Mutations in a minibinder designed against a bacterial reactive intermediate/imine deaminase

The target is a bacterial reactive intermediate/imine deaminase, with the sequence: MKIETITTPEAPKAIGPYSQALKVHDCHSSIAAGLIFVSGQLPMDPESAIITGQNISEQTQRCLMNIMAILKAANATINQILKVTVFMTDLAGFNEFNSVYEKFMGNHKPARACVQVNALPKGAMIEIDAIALGTMEDEA

The starting design is an 84-residue minibinder: GGDSDMKTIRLTLNEDILEKLAERFVKLAKKKEKTEKDFNELDILAAAIEAMLTALASDDDIDSVTVTLTLFNGQIVEVEVERN

Structure prediction before any mutation:
Amino acid sequence: MKIETITTPEAPKAIGPYSQALKVHDCHSSIAAGLIFVSGQLPMDPESAIITGQNISEQTQRCLMNIMAILKAANATINQILKVTVFMTDLAGFNEFNSVYEKFMGNHKPARACVQVNALPKGAMIEIDAIALGTMEDEA
Amino acid sequence: GGDSDMKTIRLTLNEDILEKLAERFVKLAKKKEKTEKDFNELDILAAAIEAMLTALASDDDIDSVTVTLTLFNGQIVEVEVERN
């Protein structure tokens, strides 16, 4: 079993004692391709780390783009997501969030939890984390 | 329980146990129809696995980790990690 830190400049930098994602791999079972744990993504611009988007739809799009960038750096796609947790400051925006989410996921239906919280860092309206399957690496 | 909604789950994990928990997580996540208990178990497994992975990634000298989850009304309210 190996633990790999995933890093990409195409998602907001991990500032502090955490990683953009961790991948566990070299397993022998139904997780032979491994698991990827993506840290909660705020709707931050990857370079400036400023919240982008003036509404829940735009912020949802930014969060999901950040998740996709991290998954890409781990050689994975959004279709490999098994579980998503969504944190929102106001569940009245659920339908707007869900419309964007459905466009990103298409026919893919991961397990999903959606929770209202009092506040999120930097005044964000939404934060999204994900757990995904890894990809079997090619052998030469 | 009925008159106490605070619970503690304590797991001592090594690489073999971590793999078994990850296998359970994948199996449960792929289940077509999930109960509320299934979703609660997914949350517990995810928290335990992530806590252990974070500890192992930060310290290459760890053989095992004890993760303590404190739940209130089925919701995780605290995660503690001990190195062994």

Every structure and every effect on binding described here is computed, and none is measured.

Trial 1 changes binder A to L at position 29, in the first helix, where the alanine rests against target L82. The variant scores far below the starting design, which remains the incumbent. No reliable bound arrangement emerges, possibly because the space beside target L82 admits a methyl group but not a leucine side chain.

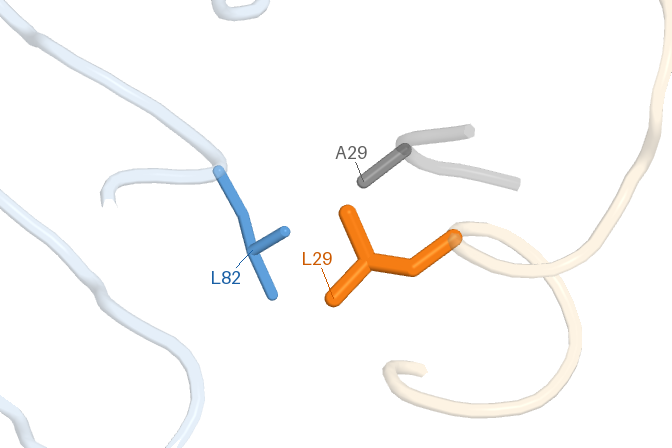
The mutation of A to L at position 29 beside target L82, with the old side chain in gray, the new one in orange and target residues in blue. Throughout, dashed lines are the polar contacts of just the one model drawn; the text follows the consensus of the predictions, so the two can differ.

Trial 2 replaces E with I at position 50, in the binder's second helix, where the glutamate lies against target F37. Predicted affinity decreases sharply, and the binder cannot be placed with confidence. Although isoleucine might seem a natural partner for an aromatic ring, the site may suit a flexible side chain with a polar tip better.

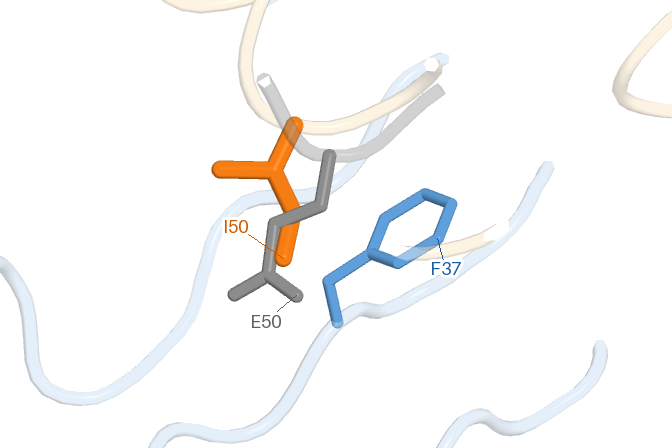
The mutation of E to I at position 50, with target F37.

Trial 3 combines A to W at position 29 with A to V at position 57. These binder alanines touch target L82 and L22, respectively. The pair comes out far behind in the prediction, with no dependable model of the complex. Crowding at position 29 would agree with trial 1, but the effect of the valine cannot be separated.

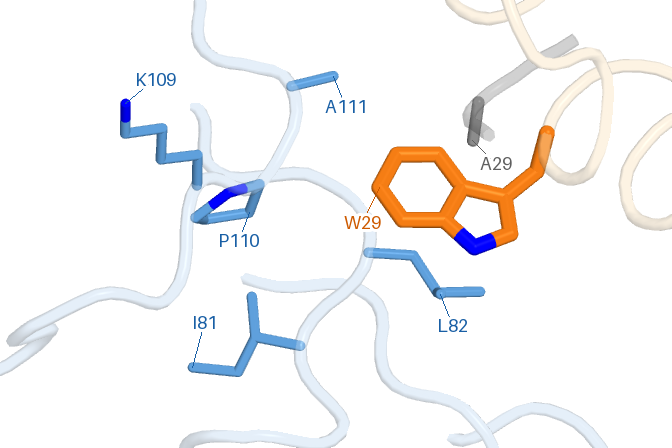
The mutation of A to W at position 29, with target I81, L82, K109, P110 and A111.

Trial 4 changes F to Y at position 25, a first-helix residue whose ring sits against target L82, K83 and I131. The modelled interaction gets much weaker, and the binder's placement becomes uncertain. Tyrosine adds only a hydroxyl, so the likely explanation is that this largely nonpolar site offers it too little room or no hydrogen-bonding partner.

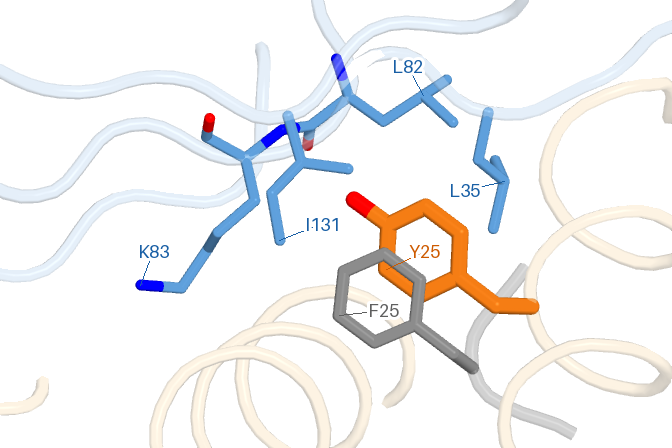
The mutation of F to Y at position 25, with target L35, L82, K83 and I131.

Trial 5 substitutes A to M at position 22, in the first helix, where the alanine only grazes target I31 and L35. Predicted affinity increases, and the variant becomes the incumbent. Binder M22 reaches target V24, I31 and L35, while binder E19 gains a hydrogen bond to target H28. The long, flexible methionine probably fills a hydrophobic space that alanine leaves empty.

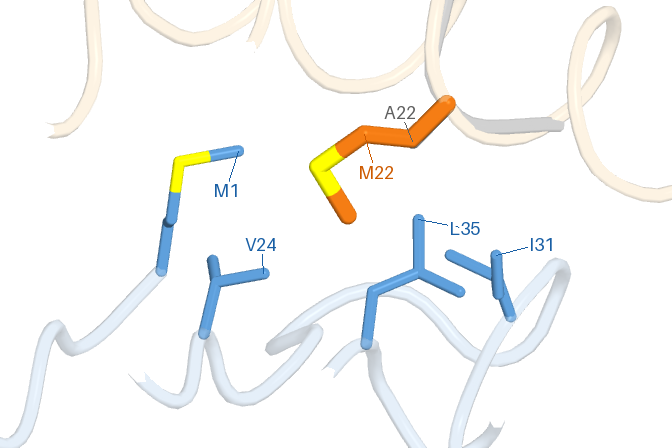
The mutation of A to M at position 22, with target M1, V24, I31 and L35.

Trial 6 makes two mutations in the second helix, L to E at position 42 and E to L at position 50. Binder L42 rests on target K83, and position 50 faces target F37. The variant scores far below the incumbent and yields no trustworthy complex. A glutamate near K83 might be expected to pair with it, but any such benefit appears outweighed, whether by the loss of leucine packing or by the removal of E50.

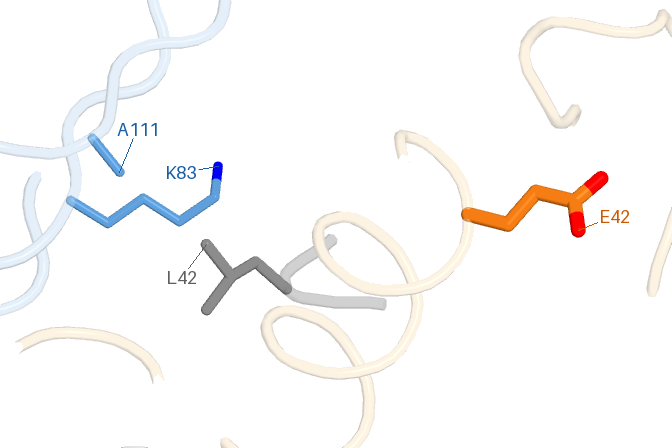
The mutation of L to E at position 42, with the variant laid onto the earlier design's pose and target K83 and A111 drawn.

Trial 7 changes L to I at position 42, the binder leucine against target K83. Predicted affinity is essentially unchanged, and the incumbent stays. Isoleucine keeps the same contact, which suggests that either isomer can cover the hydrocarbon part of the lysine side chain.

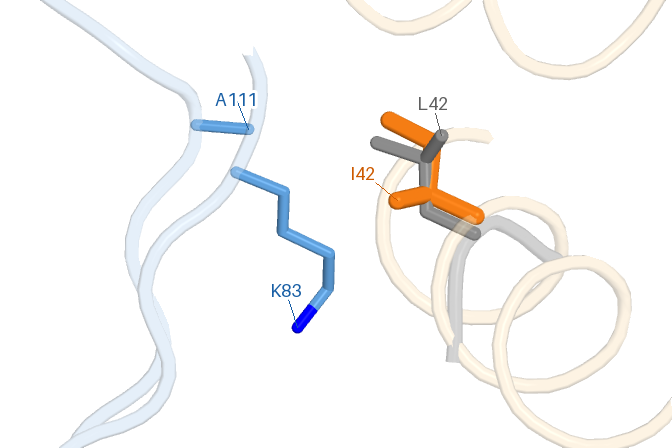
The mutation of L to I at position 42, with target K83 and A111.

Trial 8 pairs L to I at position 18 with L to M at position 42. The first of these binder leucines touches target M1, and the second touches target K83. The modelled interaction gets much weaker. Binder I18 still meets M1, and M42 reaches target A111 as well as K83. Elsewhere, binder E19 loses its hydrogen bond to target H28, and binder K30 and E50 lose their packing against target L82 and F37. These scattered losses suggest a shift of the binder, which either mutation could cause.

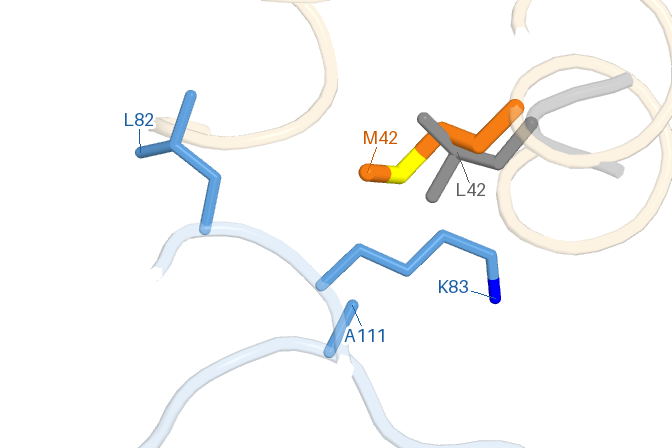
The mutation of L to M at position 42, with target L82, K83 and A111.

Trial 9 introduces K to Q at position 30 and I to A at position 49. Binder K30, in the first helix, lies against target L82, and I49, in the second, against target F37. The variant comes out ahead in the prediction and becomes the incumbent, carrying both mutations along with M22. Each new residue keeps its predecessor's partner. Binder M22 now also reaches target F37 and binder V26 settles against target L82, although a hydrogen bond from binder E19 to target H28 and the packing of binder E50 on F37 drop away. A smaller residue at position 49 may let the helices sit closer, but neither mutation is tested alone.

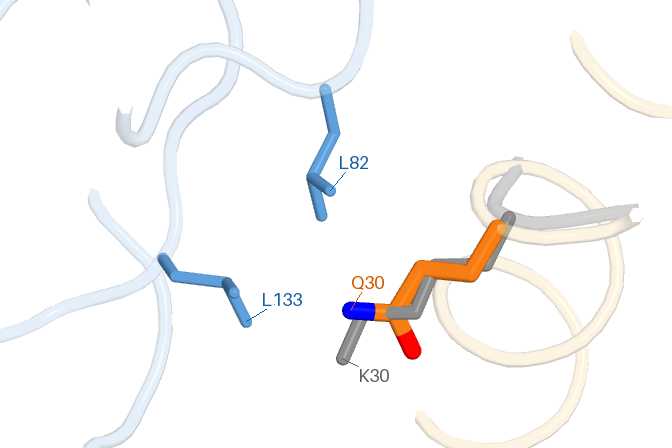
The mutation of K to Q at position 30, with target L82 and L133.

Trial 10 changes L to V at position 18 and E to I at position 19, both in the first helix. Binder L18 touches target M1, while E19 lies along target M1, C27 and H28 and can still hydrogen-bond to the H28 backbone. Predicted affinity decreases. Binder V18 keeps M1, and I19 contacts target M1 and D26 but cannot make the side-chain hydrogen bond. Binder V26 and Q30 also come away from target L82, and binder L53 from target I3. The lost polar contact may contribute, as may the poorer helix-forming tendency of residues branched at the beta carbon.

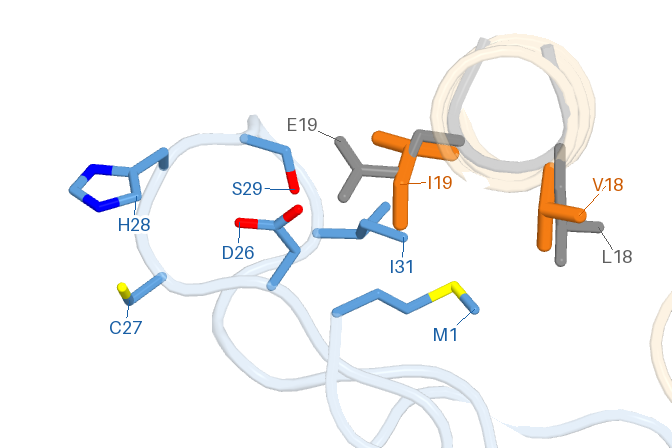
The mutations of E to I at position 19 and L to V at position 18, with target M1, D26, C27, H28, S29 and I31.

Trial 11 replaces V with A at position 26, where the binder's valine nestles among target I31, L35, L82 and L133. The variant scores below the incumbent. Alanine makes only glancing contact with I31, L35 and L82 and no longer reaches L133, so the smaller side chain probably leaves a gap in this hydrophobic cluster.

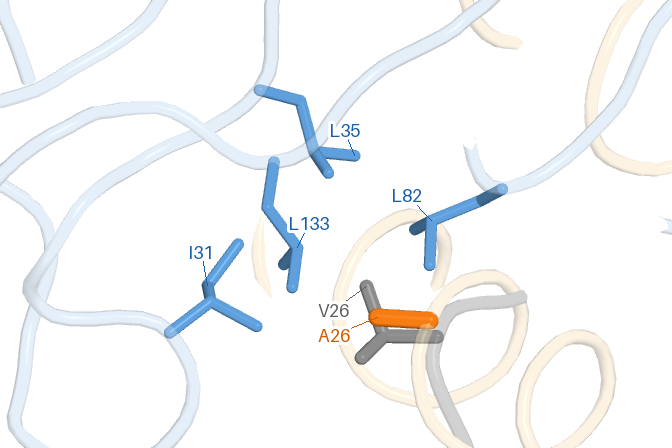
The mutation of V to A at position 26, with target I31, L35, L82 and L133.

Trial 12 applies L to I at position 42 to the present incumbent, in which the leucine still rests on target K83. The two designs come out about level in the prediction, and the mutation is not kept. Binder I42 touches target K83 and A111, binder D43 and A46 gain packing against K83, and binder F25 reaches target L35. Binder M22 and A57, however, lose target F37 and L22, respectively, so gains and losses appear to cancel.

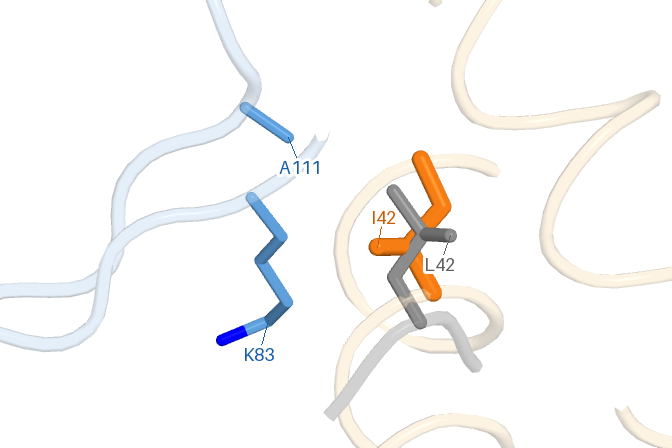
The mutation of L to I at position 42, with target K83 and A111.

Trial 13 makes a mutation in each of the binder's strands: T to E at position 8, L to V at position 69 and Q to I at position 75. T8 and L69 have no lasting contact with the target, and Q75 merely brushes target V115. The modelled interaction stays about as strong, and the incumbent is retained. None of the new residues engages the target, which probably explains the neutral result. Binder L53 gains target L22, while binder M22, Q30 and A57 lose target F37, L82 and L22, respectively.

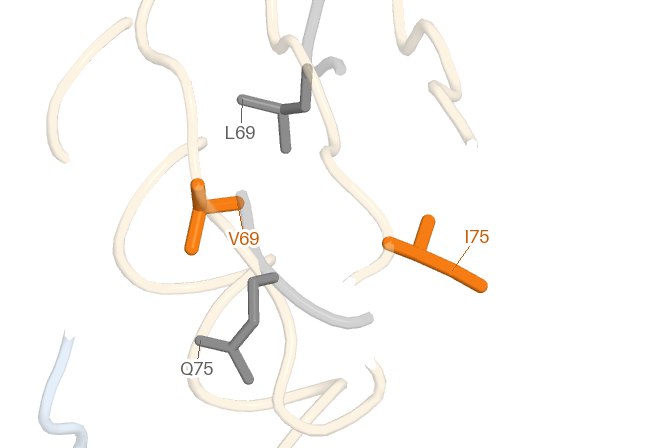
The mutations of Q to I at position 75 and L to V at position 69, with the old binder laid onto the new pose and no target residue close enough to draw.

Trial 14 combines E to N at position 19, M to Y at position 22 and D to Q at position 43. Binder E19 lies along target M1, C27 and H28, binder M22 contacts target V24, I31, L35 and F37, and binder D43, in the second helix, forms a salt bridge with target K83. Predicted affinity decreases steeply, and no convincing bound arrangement is found. A shortened polar side chain, a rigid ring in the methionine's space and a lost charge pair are all plausible causes that this trial cannot distinguish.

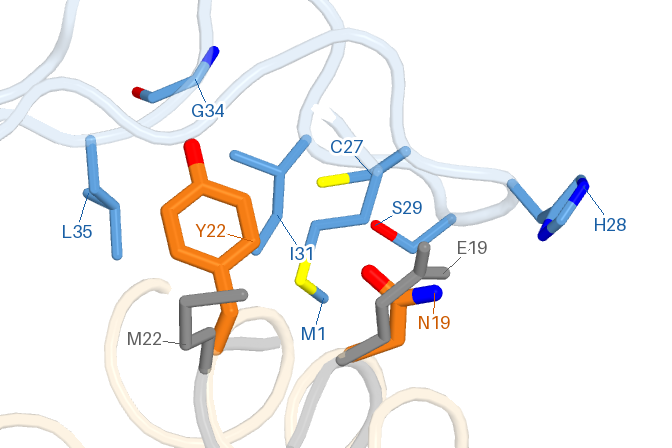
The mutations of M to Y at position 22 and E to N at position 19, with the variant laid onto the earlier design's pose and target M1, C27, H28, S29, I31, G34 and L35 drawn.

Trial 15 changes E to H at position 19 and E to L at position 50. Binder E19 contacts target M1, C27 and H28, and binder E50 sits near the like charge of target D129. The variant comes out behind in the prediction. Binder H19 touches target S29 instead, and L50 barely reaches target F37. Binder L53 gains target L22, but binder M22 loses F37 and binder A57 loses L22. Any relief of charge repulsion seems too small to offset the lost contacts.

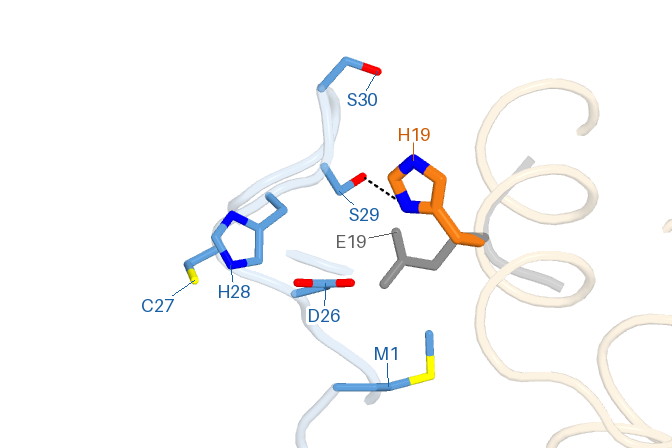
The mutation of E to H at position 19, with target M1, D26, C27, H28, S29 and S30.

Trial 16 joins D to L at position 43 with L to V at position 69. Binder D43 pairs with target K83, whereas L69 makes no regular contact with the target. The variant scores far below the incumbent, and its position on the target is unresolved. Because V69 is tolerated in trial 13, the likelier cause is the loss of the salt bridge, which would leave the lysine's charge beside a nonpolar side chain.

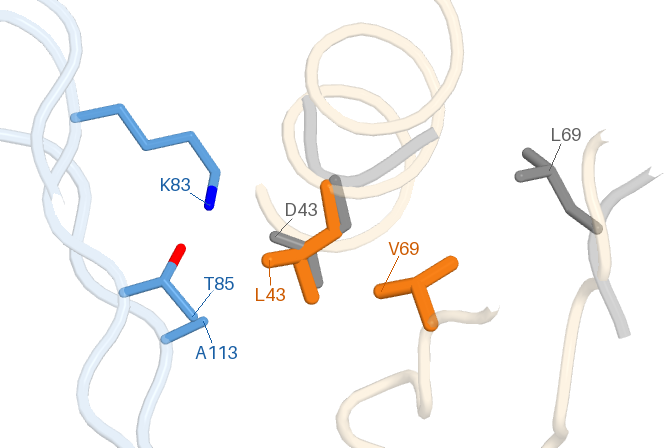
The mutations of D to L at position 43 and L to V at position 69, with the variant laid onto the earlier design's pose and target K83, T85 and A113 drawn.

Trial 17 substitutes D to K at position 63, in a binder loop with no persistent target contact. Predicted affinity holds about steady, and the incumbent stays. The lysine is also clear of the target, so the charge reversal probably lies too far from the interface to matter.

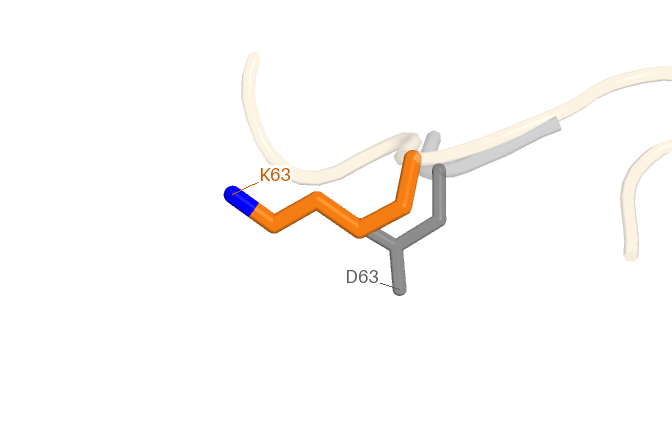
The mutation of D to K at position 63, with no target residue close enough to draw.

Trial 18 introduces N to Q at position 40, L to V at position 53 and D to P at position 60. Binder L53, in the second helix, touches target I3, V24 and F37, while N40 in the same helix and D60 in a loop do not engage the target. The modelled interaction gets stronger, and all three mutations pass into the new incumbent. Binder V53 keeps the leucine's partners and adds target L22, and binder E50 returns to target F37. Q40 and P60 stay off the interface. The compact valine may allow a closer fit, though an indirect effect of the others, such as proline stiffening the loop, is also possible.

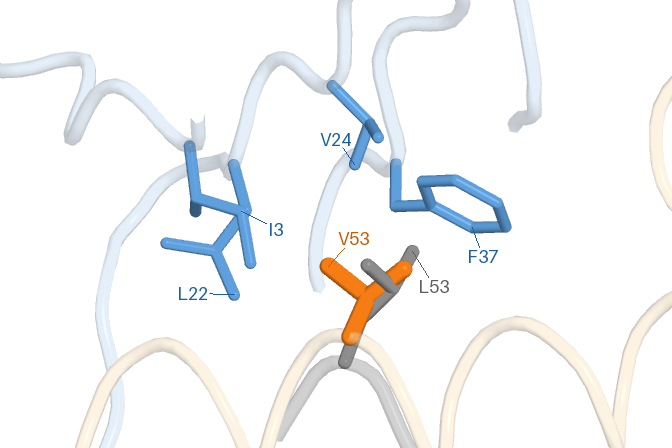
The mutation of L to V at position 53, with target I3, L22, V24 and F37.

Trial 19 pairs L to I at position 42 with E to T at position 50, where the binder's residues rest on target K83 and F37, respectively. Predicted affinity decreases, and neither mutation is kept. Binder I42 touches target K83 and A111, and binder F25 and A46 gain target L35 and K83. However, T50 only skims target F37 and I131, and binder M22 loses F37. Since I42 alone is neutral in trials 7 and 12, the shorter side chain at position 50 is the more probable cause.

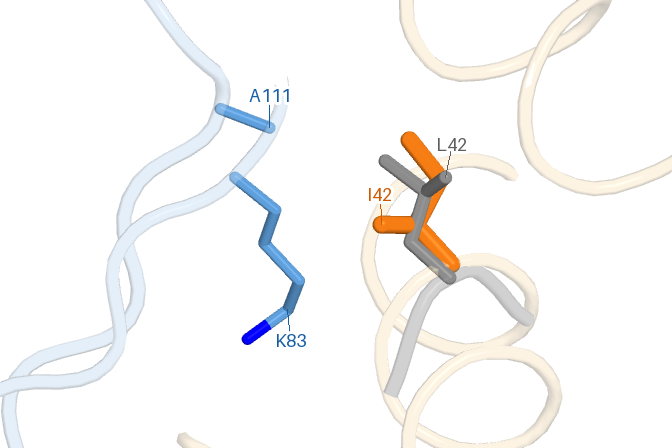
The mutation of L to I at position 42, with target K83 and A111.

The best design overall comes from trial 18. It carries M22, Q30, Q40, A49, V53 and P60, scores far above the starting design and has a confidently predicted interface. Its sequence is: GGDSDMKTIRLTLNEDILEKLMERFVKLAQKKEKTEKDFQELDILAAAAEAMVTALASDPDIDSVTVTLTLFNGQIVEVEVERN

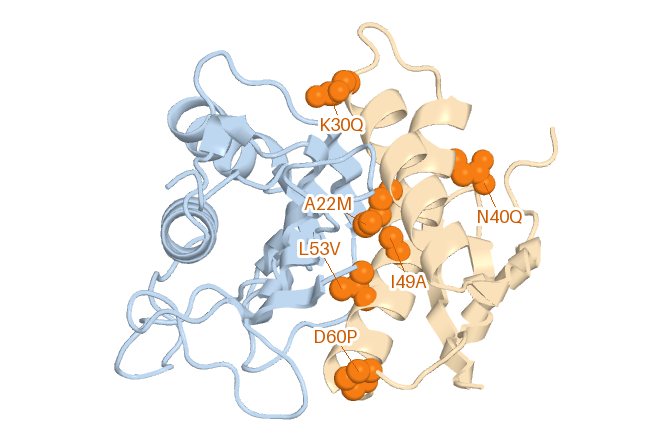
The whole final complex, with the target in pale blue, the binder in pale orange and the side chains that differ from the start as orange spheres.

The predictions favor a binder whose two helices cover the target's hydrophobic strand residues with closely sized side chains. On the first helix, they favor a flexible methionine at position 22 against target V24, I31, L35 and F37, phenylalanine at 25 against target L82, K83 and I131, and valine at 26 against target I31, L35, L82 and L133. Beside target L82, position 29 does best as alanine, and glutamine suits position 30. Binder E15 and L18 cover target M1, and every variant that replaces L18 or E19 falls behind, though always with other mutations present.

On the second helix, the predictions favor leucine or isoleucine at position 42 and aspartate at 43, which give target K83 both nonpolar cover and a charge partner. They also favor glutamate at 50 beside target F37, and compact residues at 49 and 53 over the patch formed by target I3, L22, V24 and F37, although those two gains come only in combination with other mutations. The changes to avoid are added bulk at position 29, a hydroxyl on the ring at 25, a smaller residue at 26, and replacement of D43 or E50 on the assumption that a more hydrophobic or uncharged residue will fit better. The mutations confined to the binder's strands or to loop position 63 make little predicted difference.